The target was a bacterial MoaD/ThiS family protein.

Target sequence: MTGVKIKVKFFAYFREVFGAREKELVVEKGATLAELFKKIIETPQQEKELLAGGQLKLQVVIMINGSVVPAEALESRRLEDHSVVAIFPMMGGG

Starting nanobody sequence: DVQLVESGGGLVQPGGSLRLSCAASGFTIRTYLMGWFRQAPGKEREFIGAISPGIGTPYYAVSEKGRFTISRDNSKNTLYLQMNSLRPEDTAVYYCAASRDISNIYPASSYDYWGQGTLVTVSS

The two are predicted to dock like this:
Amino acid sequence: MTGVKIKVKFFAYFREVFGAREKELVVEKGATLAELFKKIIETPQQEKELLAGGQLKLQVVIMINGSVVPAEALESRRLEDHSVVAIFPMMGGG
Amino acid sequence: DVQLVESGGGLVQPGGSLRLSCAASGFTIRTYLMGWFRQAPGKEREFIGAISPGIGTPYYAVSEKGRFTISRDNSKNTLYLQMNSLRPEDTAVYYCAASRDISNIYPASSYDYWGQGTLVTVSS
């Protein structure tokens, strides 16, 4: 059962959507950001806040260890052990 | 012309396993909400689970979590239902279904397209 530990941080209204400021979970070694999303999304409502038509919504920003991850990398970006994934809305005056 | 065709049903003993397939044509399953339902005699269609479009987030009915696994093979345009630890009460006609919208995944009325079903009988 080899896995990597990931900390997911939720900002702004995502804290209410996911009911937490952060979650810590273990994913399989080599897991993508999409695989992480499949573990943190528990309801269709939560999915709708992050994804539209199966793609990351334009107004959702994902950062891994402080670096923005482009939306098209959702299924290709692999996670490393102890990575911090931040999820927040693209908002002016943020 | 959207078409869904289920297969893989049959007679299985209690405790057994069975994998159902749902071959889709006329659309790309990756872009649709794909669901599995079942209908036992005299009952309404019951939600089993669904897989969302895109990355494929799975959702399961609370009662079926742990025994059934939904998956899809986008290259074959096919949805699967792996059923383990089958019980006589799992006897039903199993249907796959598709919808373009994930607003409400649970009721059968949310799904636009349906297969004709495949019968699963769990009996000793």
């Amino acid at each position: 059962m080899t896995g990597v530990k990931i900390k997911v941080k939720f900002f702004a209204y995502f804290r209410e959507v996911f009911g937490a400021r952060e979650k810590e979970l273990v994913v399989e070694k080599g897991a993508t950001l999409a695989e992480l999303f499949k573990k943190i999304i528990e309801t269709p409502q939560q999915e709708k806040e992050l994804l539209a038509g199966g793609q990351l919504k334009l107004q959702v920003v994902i950062m891994i260890n402080g670096s923005v991850v482009p939306a098209e990398a959702l299924e290709s970006r692999r996670l490393e052990d102890h990575s911090v994934v931040a999820i927040f809305p693209m908002m002016g005056g943020g | 012309d959207v078409q869904l065709v289920e297969s893989g049903g049959g007679l299985v003993q209690p405790g057994g396993s069975l994998r159902l397939s749902c071959a889709a044509s006329g659309f790309t399953i990756r872009t649709y909400l794909m669901g599995w339902f079942r209908q036992a005699p005299g009952k309404e269609r019951e939600f089993i689970g669904a897989i969302s479009p895109g990355i494929g987030t799975p959702y399961y009915a609370v009662s079926e979590k742990g025994r059934f696994t939904i998956s899809r093979d986008n290259s074959k345009n096919t949805l699967y239902l792996q059923m383990n630890s089958l019980r006589p009460e799992d006897t039903a006609v199993y249907y796959c279904a598709a919808s373009r919208d994930i607003s409400n995944i649970y009721p059968a009325s949310s799904y636009d397209y349906w297969g004709q079903g495949t019968l699963v009988t769990v009996s000793s």

Every structure described here, and every gain, loss or lack of effect, was estimated by computation rather than measured.

The first design changed the nanobody's Ser52 to Lys in CDR2 (numbering is sequential along each chain), and it ranked far worse than the start. The serine had formed a hydrogen bond with target Glu47, whereas the lysine variant could not be placed reliably on the target. Although lysine complements glutamate in charge, it was probably too long for this site.

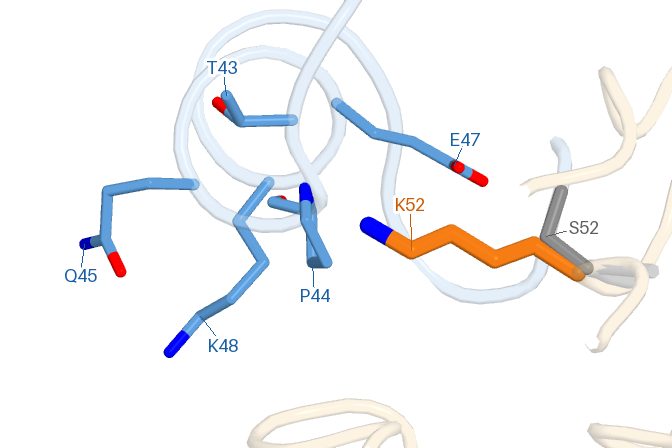
Ser52 to Lys on the earlier pose, near target Pro44, Glu47 and Lys48, with the old side chain gray, the new one orange and target residues blue. Only one of the repeated predictions is pictured each time, with dashes for its possible hydrogen bonds; the text counts only contacts that most of the models share.

Changing Thr57 to Asp, also in CDR2, was strongly disfavored by the calculation. Threonine had rested against Ile41 in a target loop, and with aspartate no dependable binding mode emerged. Burying a charge beside that nonpolar side chain was likely costly.

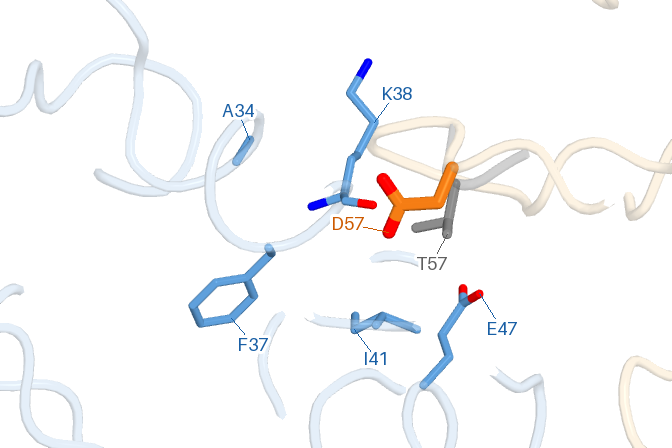
Thr57 to Asp on the earlier pose, near target Lys38, Ile41 and Glu47.

The next design combined Arg30 to Lys in CDR1, Ile55 to Gln and Gly56 to Asp in CDR2, and Ser103 to Glu in CDR3. It ranked far worse, and its placement was uncertain. Arg30 had formed a salt bridge with target Glu75, while Ile55 had nestled among target Ala34, Lys38, Leu51, Leu74 and Glu75. Polar glutamine may have suited that partly hydrophobic patch poorly, but its effect was not isolated.

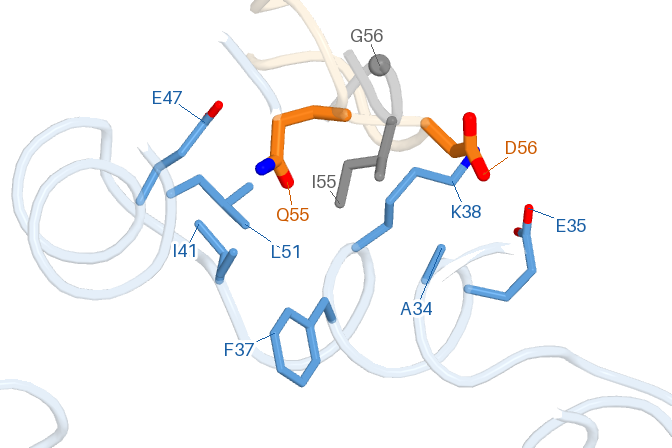
Ile55 to Gln and Gly56 to Asp on the earlier pose, near target Ala34, Lys38 and Leu51.

With Ser52 to Phe, the nanobody ranked far below the running best, which was still the start. No convincing complex was predicted. Phenylalanine lacked the hydroxyl that had bonded to target Glu47 and, like lysine, presumably needed more room than was available.

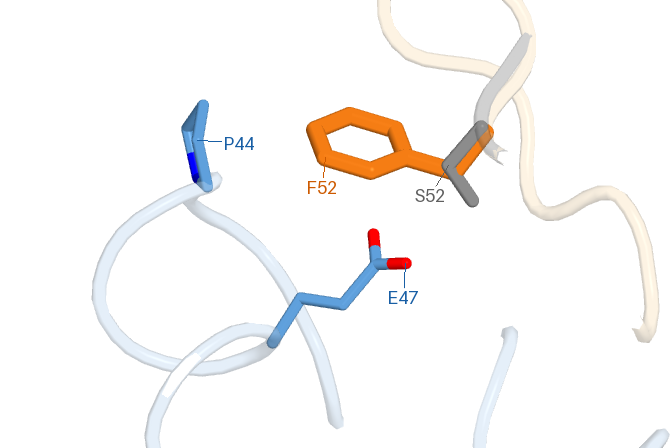
Ser52 to Phe on the earlier pose, beside target Pro44 and Glu47.

Arg30 to Asn, Ile55 to Trp and Gly56 to Gln were together heavily disfavored, leaving the nanobody's position unresolved. Neutral asparagine could not preserve the salt bridge to target Glu75, and tryptophan may have overfilled the space that isoleucine had occupied.

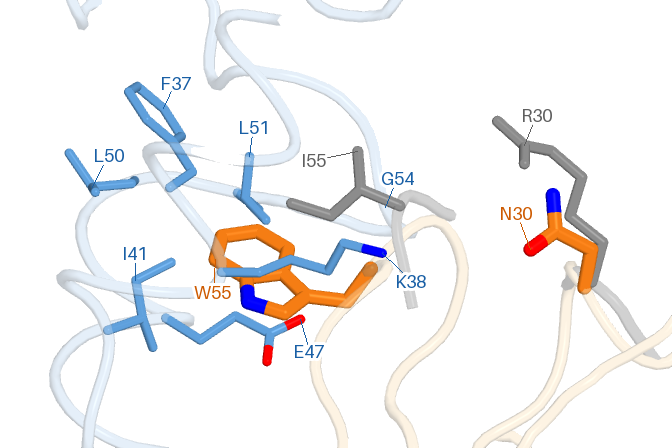
Ile55 to Trp and Arg30 to Asn on the earlier pose, with target Phe37, Lys38 and Leu51.

Pro53 to Val in CDR2 left the ranking about level and was not kept. Proline had only grazed target Glu47 and Gly54. Valine settled against target Gly53, but the nanobody's Ile102 lost contact with target Lys48, so gain and loss may have cancelled.

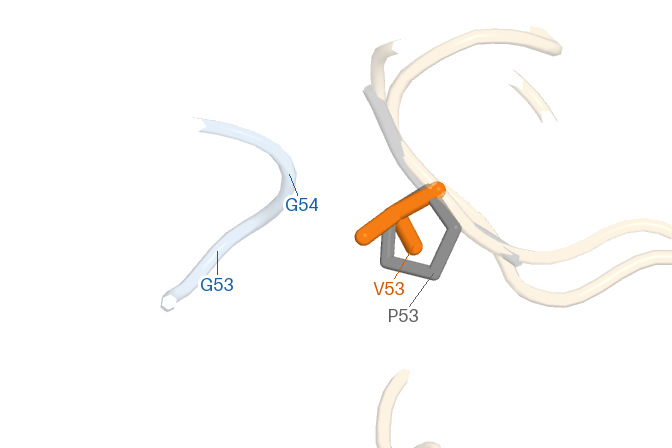
Pro53 to Val beside target Gly53 and Gly54.

Thr57 to Ile was favored by the calculation and became the running best. Where threonine had leaned only on target Ile41, isoleucine also reached the target's helical residues Lys38 and Glu47, although the nanobody's Ile55 stopped packing against Lys38. Charged side chains have nonpolar stems, and a larger hydrophobic residue probably covered these better.

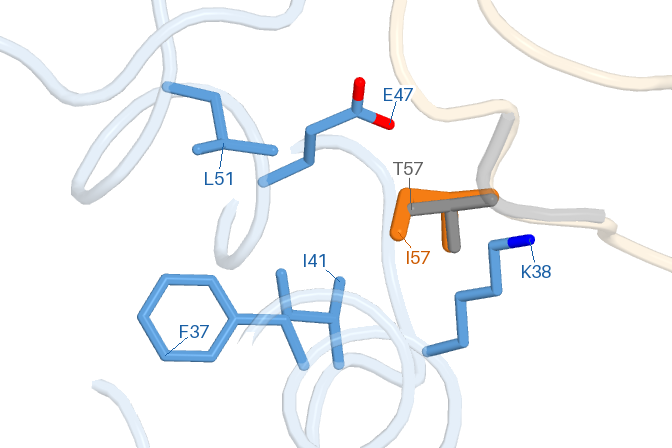
Thr57 to Ile among target Lys38, Ile41 and Glu47.

On that background, Pro53 to Ala, Ile55 to Ala and Gly56 to Ala in CDR2, with Tyr106 to Leu in CDR3, ranked far worse. The prediction found no trustworthy arrangement of the two proteins. Pro53, Gly56 and Tyr106 had hardly met the target, so trimming the well-packed Ile55 was a plausible, though unproven, cause.

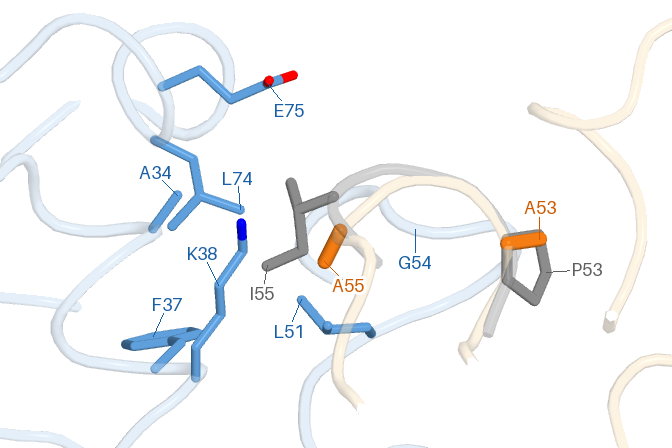
Ile55 to Ala and Pro53 to Ala on the earlier pose, near target Ala34, Leu51 and Leu74.

Another design joined Thr31 to Asn in CDR1 with Ile102 to Leu, Ile105 to Val and Ser110 to Gly in CDR3. It ranked better, and all four changes were carried forward. Like their predecessors, Leu102 lay against target Glu47 and Lys48, and Val105 against target Pro44. Positions 31 and 110 had no lasting target contact before or after. The nanobody's Tyr106 now also pressed on Pro44, suggesting a snugger CDR3 fit, though no single change could be credited.

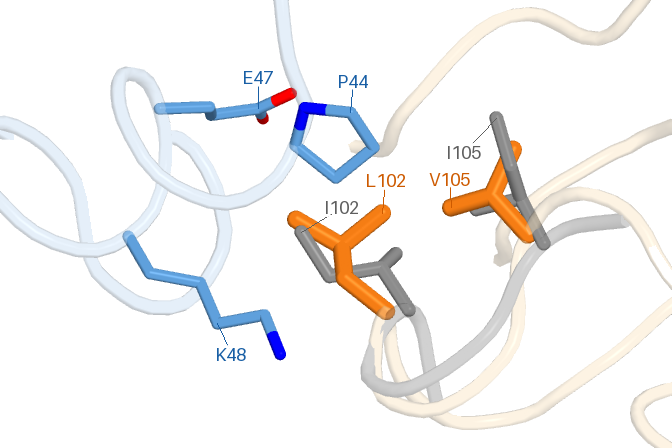
Ile102 to Leu and Ile105 to Val with target Pro44, Glu47 and Lys48.

Gly56 to Glu, made alone, was disfavored. Both residues merely brushed target Lys38, so the new charge gained no salt bridge, and neighboring Ile55 lost contact with target Leu74. Glycine may have allowed a CDR2 backbone shape that residues with side chains adopt less easily.

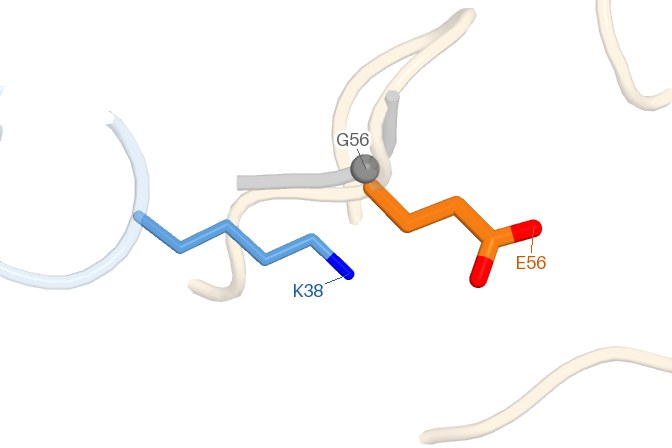
Gly56 to Glu beside target Lys38.

Three CDR2 changes, Ser52 to Asn, Ile57 to Asn and Tyr59 to Gln, gave a far worse ranking and no reliable complex. Tyr59 had lain along target Glu42, Thr43 and Pro44, hydrogen bonding to the Thr43 backbone and, like Ser52, to Glu47. Amides can also form hydrogen bonds, but these probably reproduced neither that geometry nor the packing of the tyrosine and isoleucine.

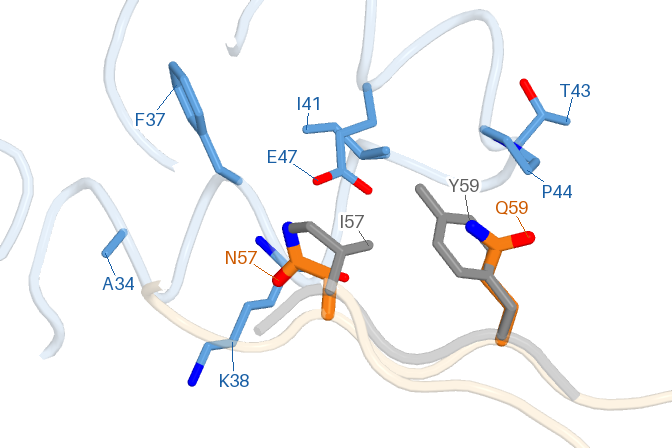
Tyr59 to Gln and Ile57 to Asn on the earlier pose, near target Ile41, Thr43, Pro44 and Glu47.

When Ile55 to Met, Tyr59 to Val and Ser103 to Tyr were combined, the calculation strongly disfavored the result and could not settle on its orientation. Valine could not supply Tyr59's side-chain hydrogen bonding, and flexible methionine may have fitted near target Leu51 and Leu74 less well than branched isoleucine.

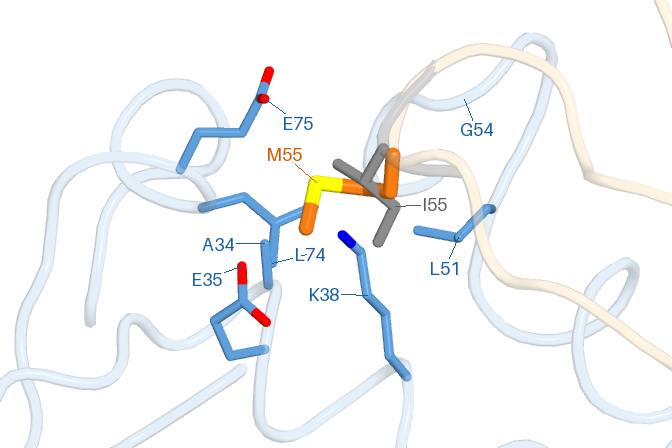
Ile55 to Met on the earlier pose, near target Ala34, Leu51 and Leu74.

In CDR3, Asp101 to Thr, Ser103 to Asp and Pro107 to Ser together ranked better and entered the running best. Ser103 had only skimmed target Lys48, whereas Asp103 formed a salt bridge with it. That pairing was the likeliest explanation, although positions 101 and 107, which had no persistent target contact in either design, could have influenced the loop's shape.

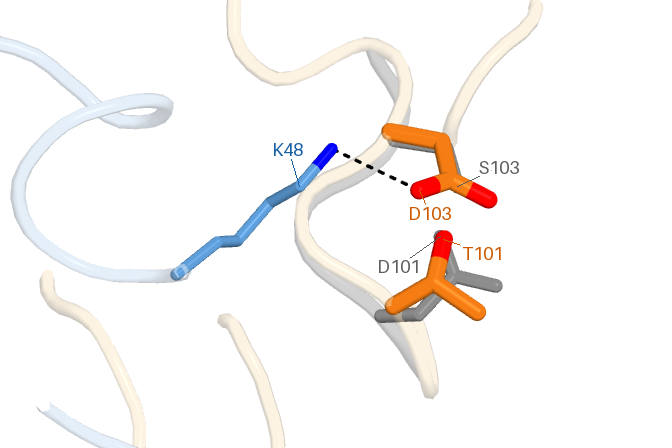
Ser103 to Asp and Asp101 to Thr with target Lys48.

A design carrying Ile55 to Phe, Tyr59 to Met and Asp103 to Tyr ranked far worse, with no well-defined binding mode. It removed the charge paired with target Lys48 and the tyrosine bonded to target Thr43 and Glu47, and it put a bulky ring at position 55. Any of these could have contributed.

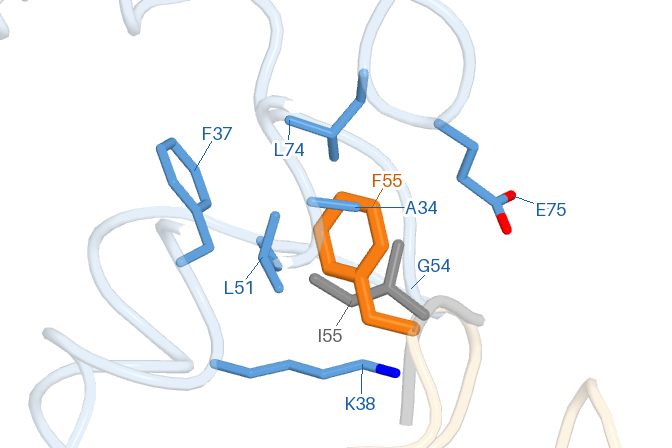
Ile55 to Phe on the earlier pose, near target Ala34, Leu51 and Leu74.

The single CDR3 change Tyr106 to Ile was disfavored. Tyrosine had rested on target Pro44, while isoleucine kept no consistent contact with the target. Aromatic rings often stack well on proline, and the shorter side chain probably could not reach it.

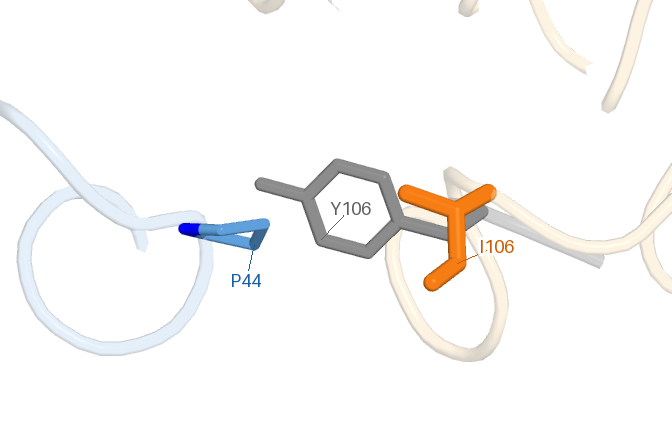
Tyr106 to Ile near target Pro44.

Changing Leu102 to Lys produced a worse ranking. Leucine's packing against target Glu47 and Lys48 gave way to a glancing contact with target Gly53, and the nanobody's Ile55 lost its contact with target Leu74. Repulsion from Lys48 may have turned the new lysine away.

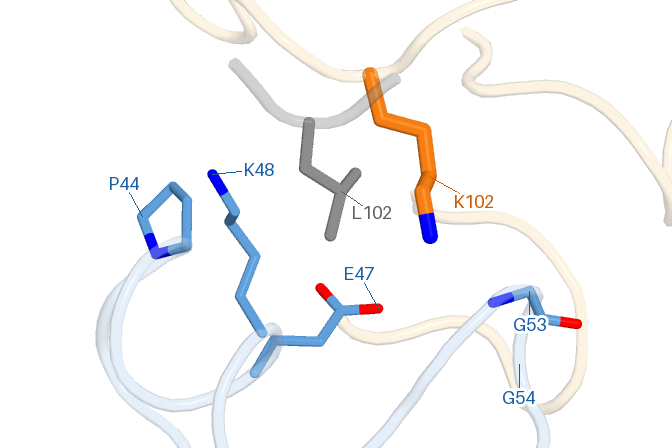
Leu102 to Lys with target Glu47, Lys48 and Gly53.

Ile57 to Thr, accompanied in CDR3 by Ser99 to Gly, Arg100 to Pro and Ala108 to Pro, ranked worse. Threonine retained target Ile41 but gave up Lys38 and Glu47, while the nanobody's Ile55 regained its packing against Lys38. This mirrored the earlier gain from isoleucine, although the CDR3 changes, at positions without stable target contacts, may also have mattered.

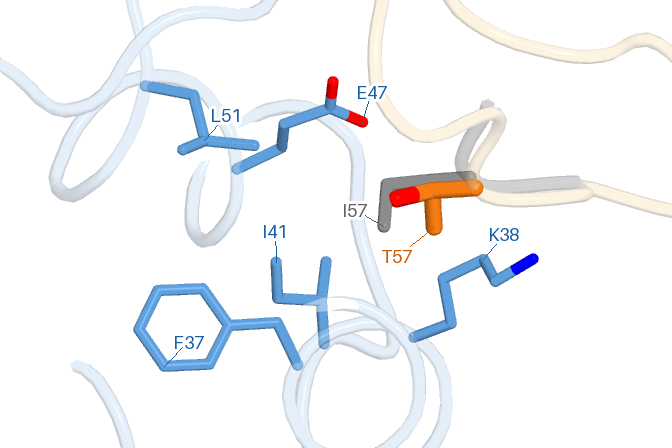
Ile57 to Thr among target Lys38, Ile41 and Glu47.

The CDR2 combination of Ser52 to Asn, Ile55 to Met, Gly56 to Asp and Ile57 to Tyr was sharply disfavored and could not be positioned with confidence. It replaced the serine bonded to target Glu47, both well-packed isoleucines and the glycine between them, probably leaving the loop too bulky for this surface.

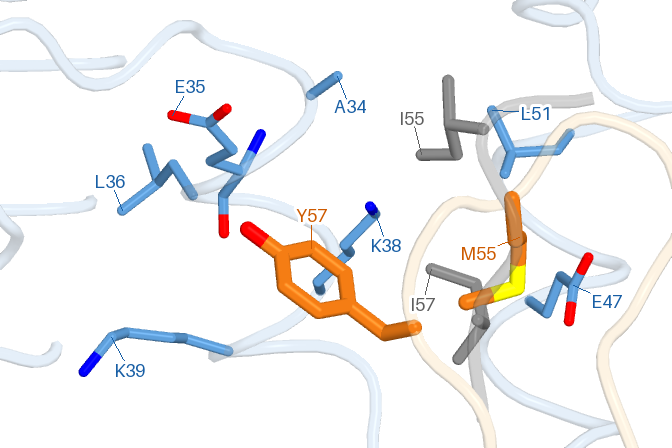
Ile55 to Met and Ile57 to Tyr on the earlier pose, near target Ala34, Lys38, Glu47 and Leu51.

The best design overall ranked far better than the start and had a confidently predicted interface. It carried Thr31 to Asn, Thr57 to Ile, Asp101 to Thr, Ile102 to Leu, Ser103 to Asp, Ile105 to Val, Pro107 to Ser and Ser110 to Gly.

Final nanobody sequence: DVQLVESGGGLVQPGGSLRLSCAASGFTIRNYLMGWFRQAPGKEREFIGAISPGIGIPYYAVSEKGRFTISRDNSKNTLYLQMNSLRPEDTAVYYCAASRTLDNVYSASGYDYWGQGTLVTVSS

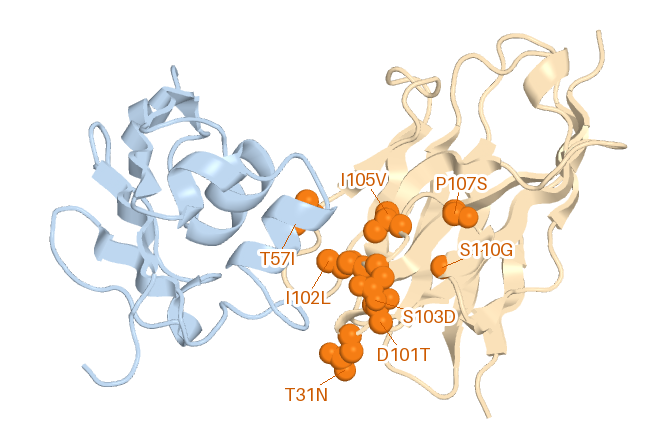
The final complex, with the target pale blue, the nanobody pale orange and side chains that differ from the start as orange spheres.

Against this target, the predictions favored a nanobody with branched hydrophobic residues in CDR2: Ile55 against target Ala34, Leu51 and Leu74, with a backbone hydrogen bond to Lys38, and Ile57 across target Lys38, Ile41 and Glu47. They favored keeping Gly56, along with a small Ser52 and an aromatic Tyr59 to hydrogen bond with target Glu47. In CDR3, the preferred design set nonpolar Leu102 against target Glu47 and Lys48, and Val105 and aromatic Tyr106 against target Pro44. Salt bridges from Arg30 to target Glu75 and from Asp103 to target Lys48 completed the interface, though neither position was changed alone.

The predictions argued against bulk at nanobody position 52, acids at 56 or 57, lysine at 102 and loss of the ring at 106. Every design that replaced Ile55 or Tyr59 also ranked far worse, though always with other changes present. A nearby opposite charge was not enough to justify a charged residue: the one that was kept formed a salt bridge from a position with little existing contact to lose.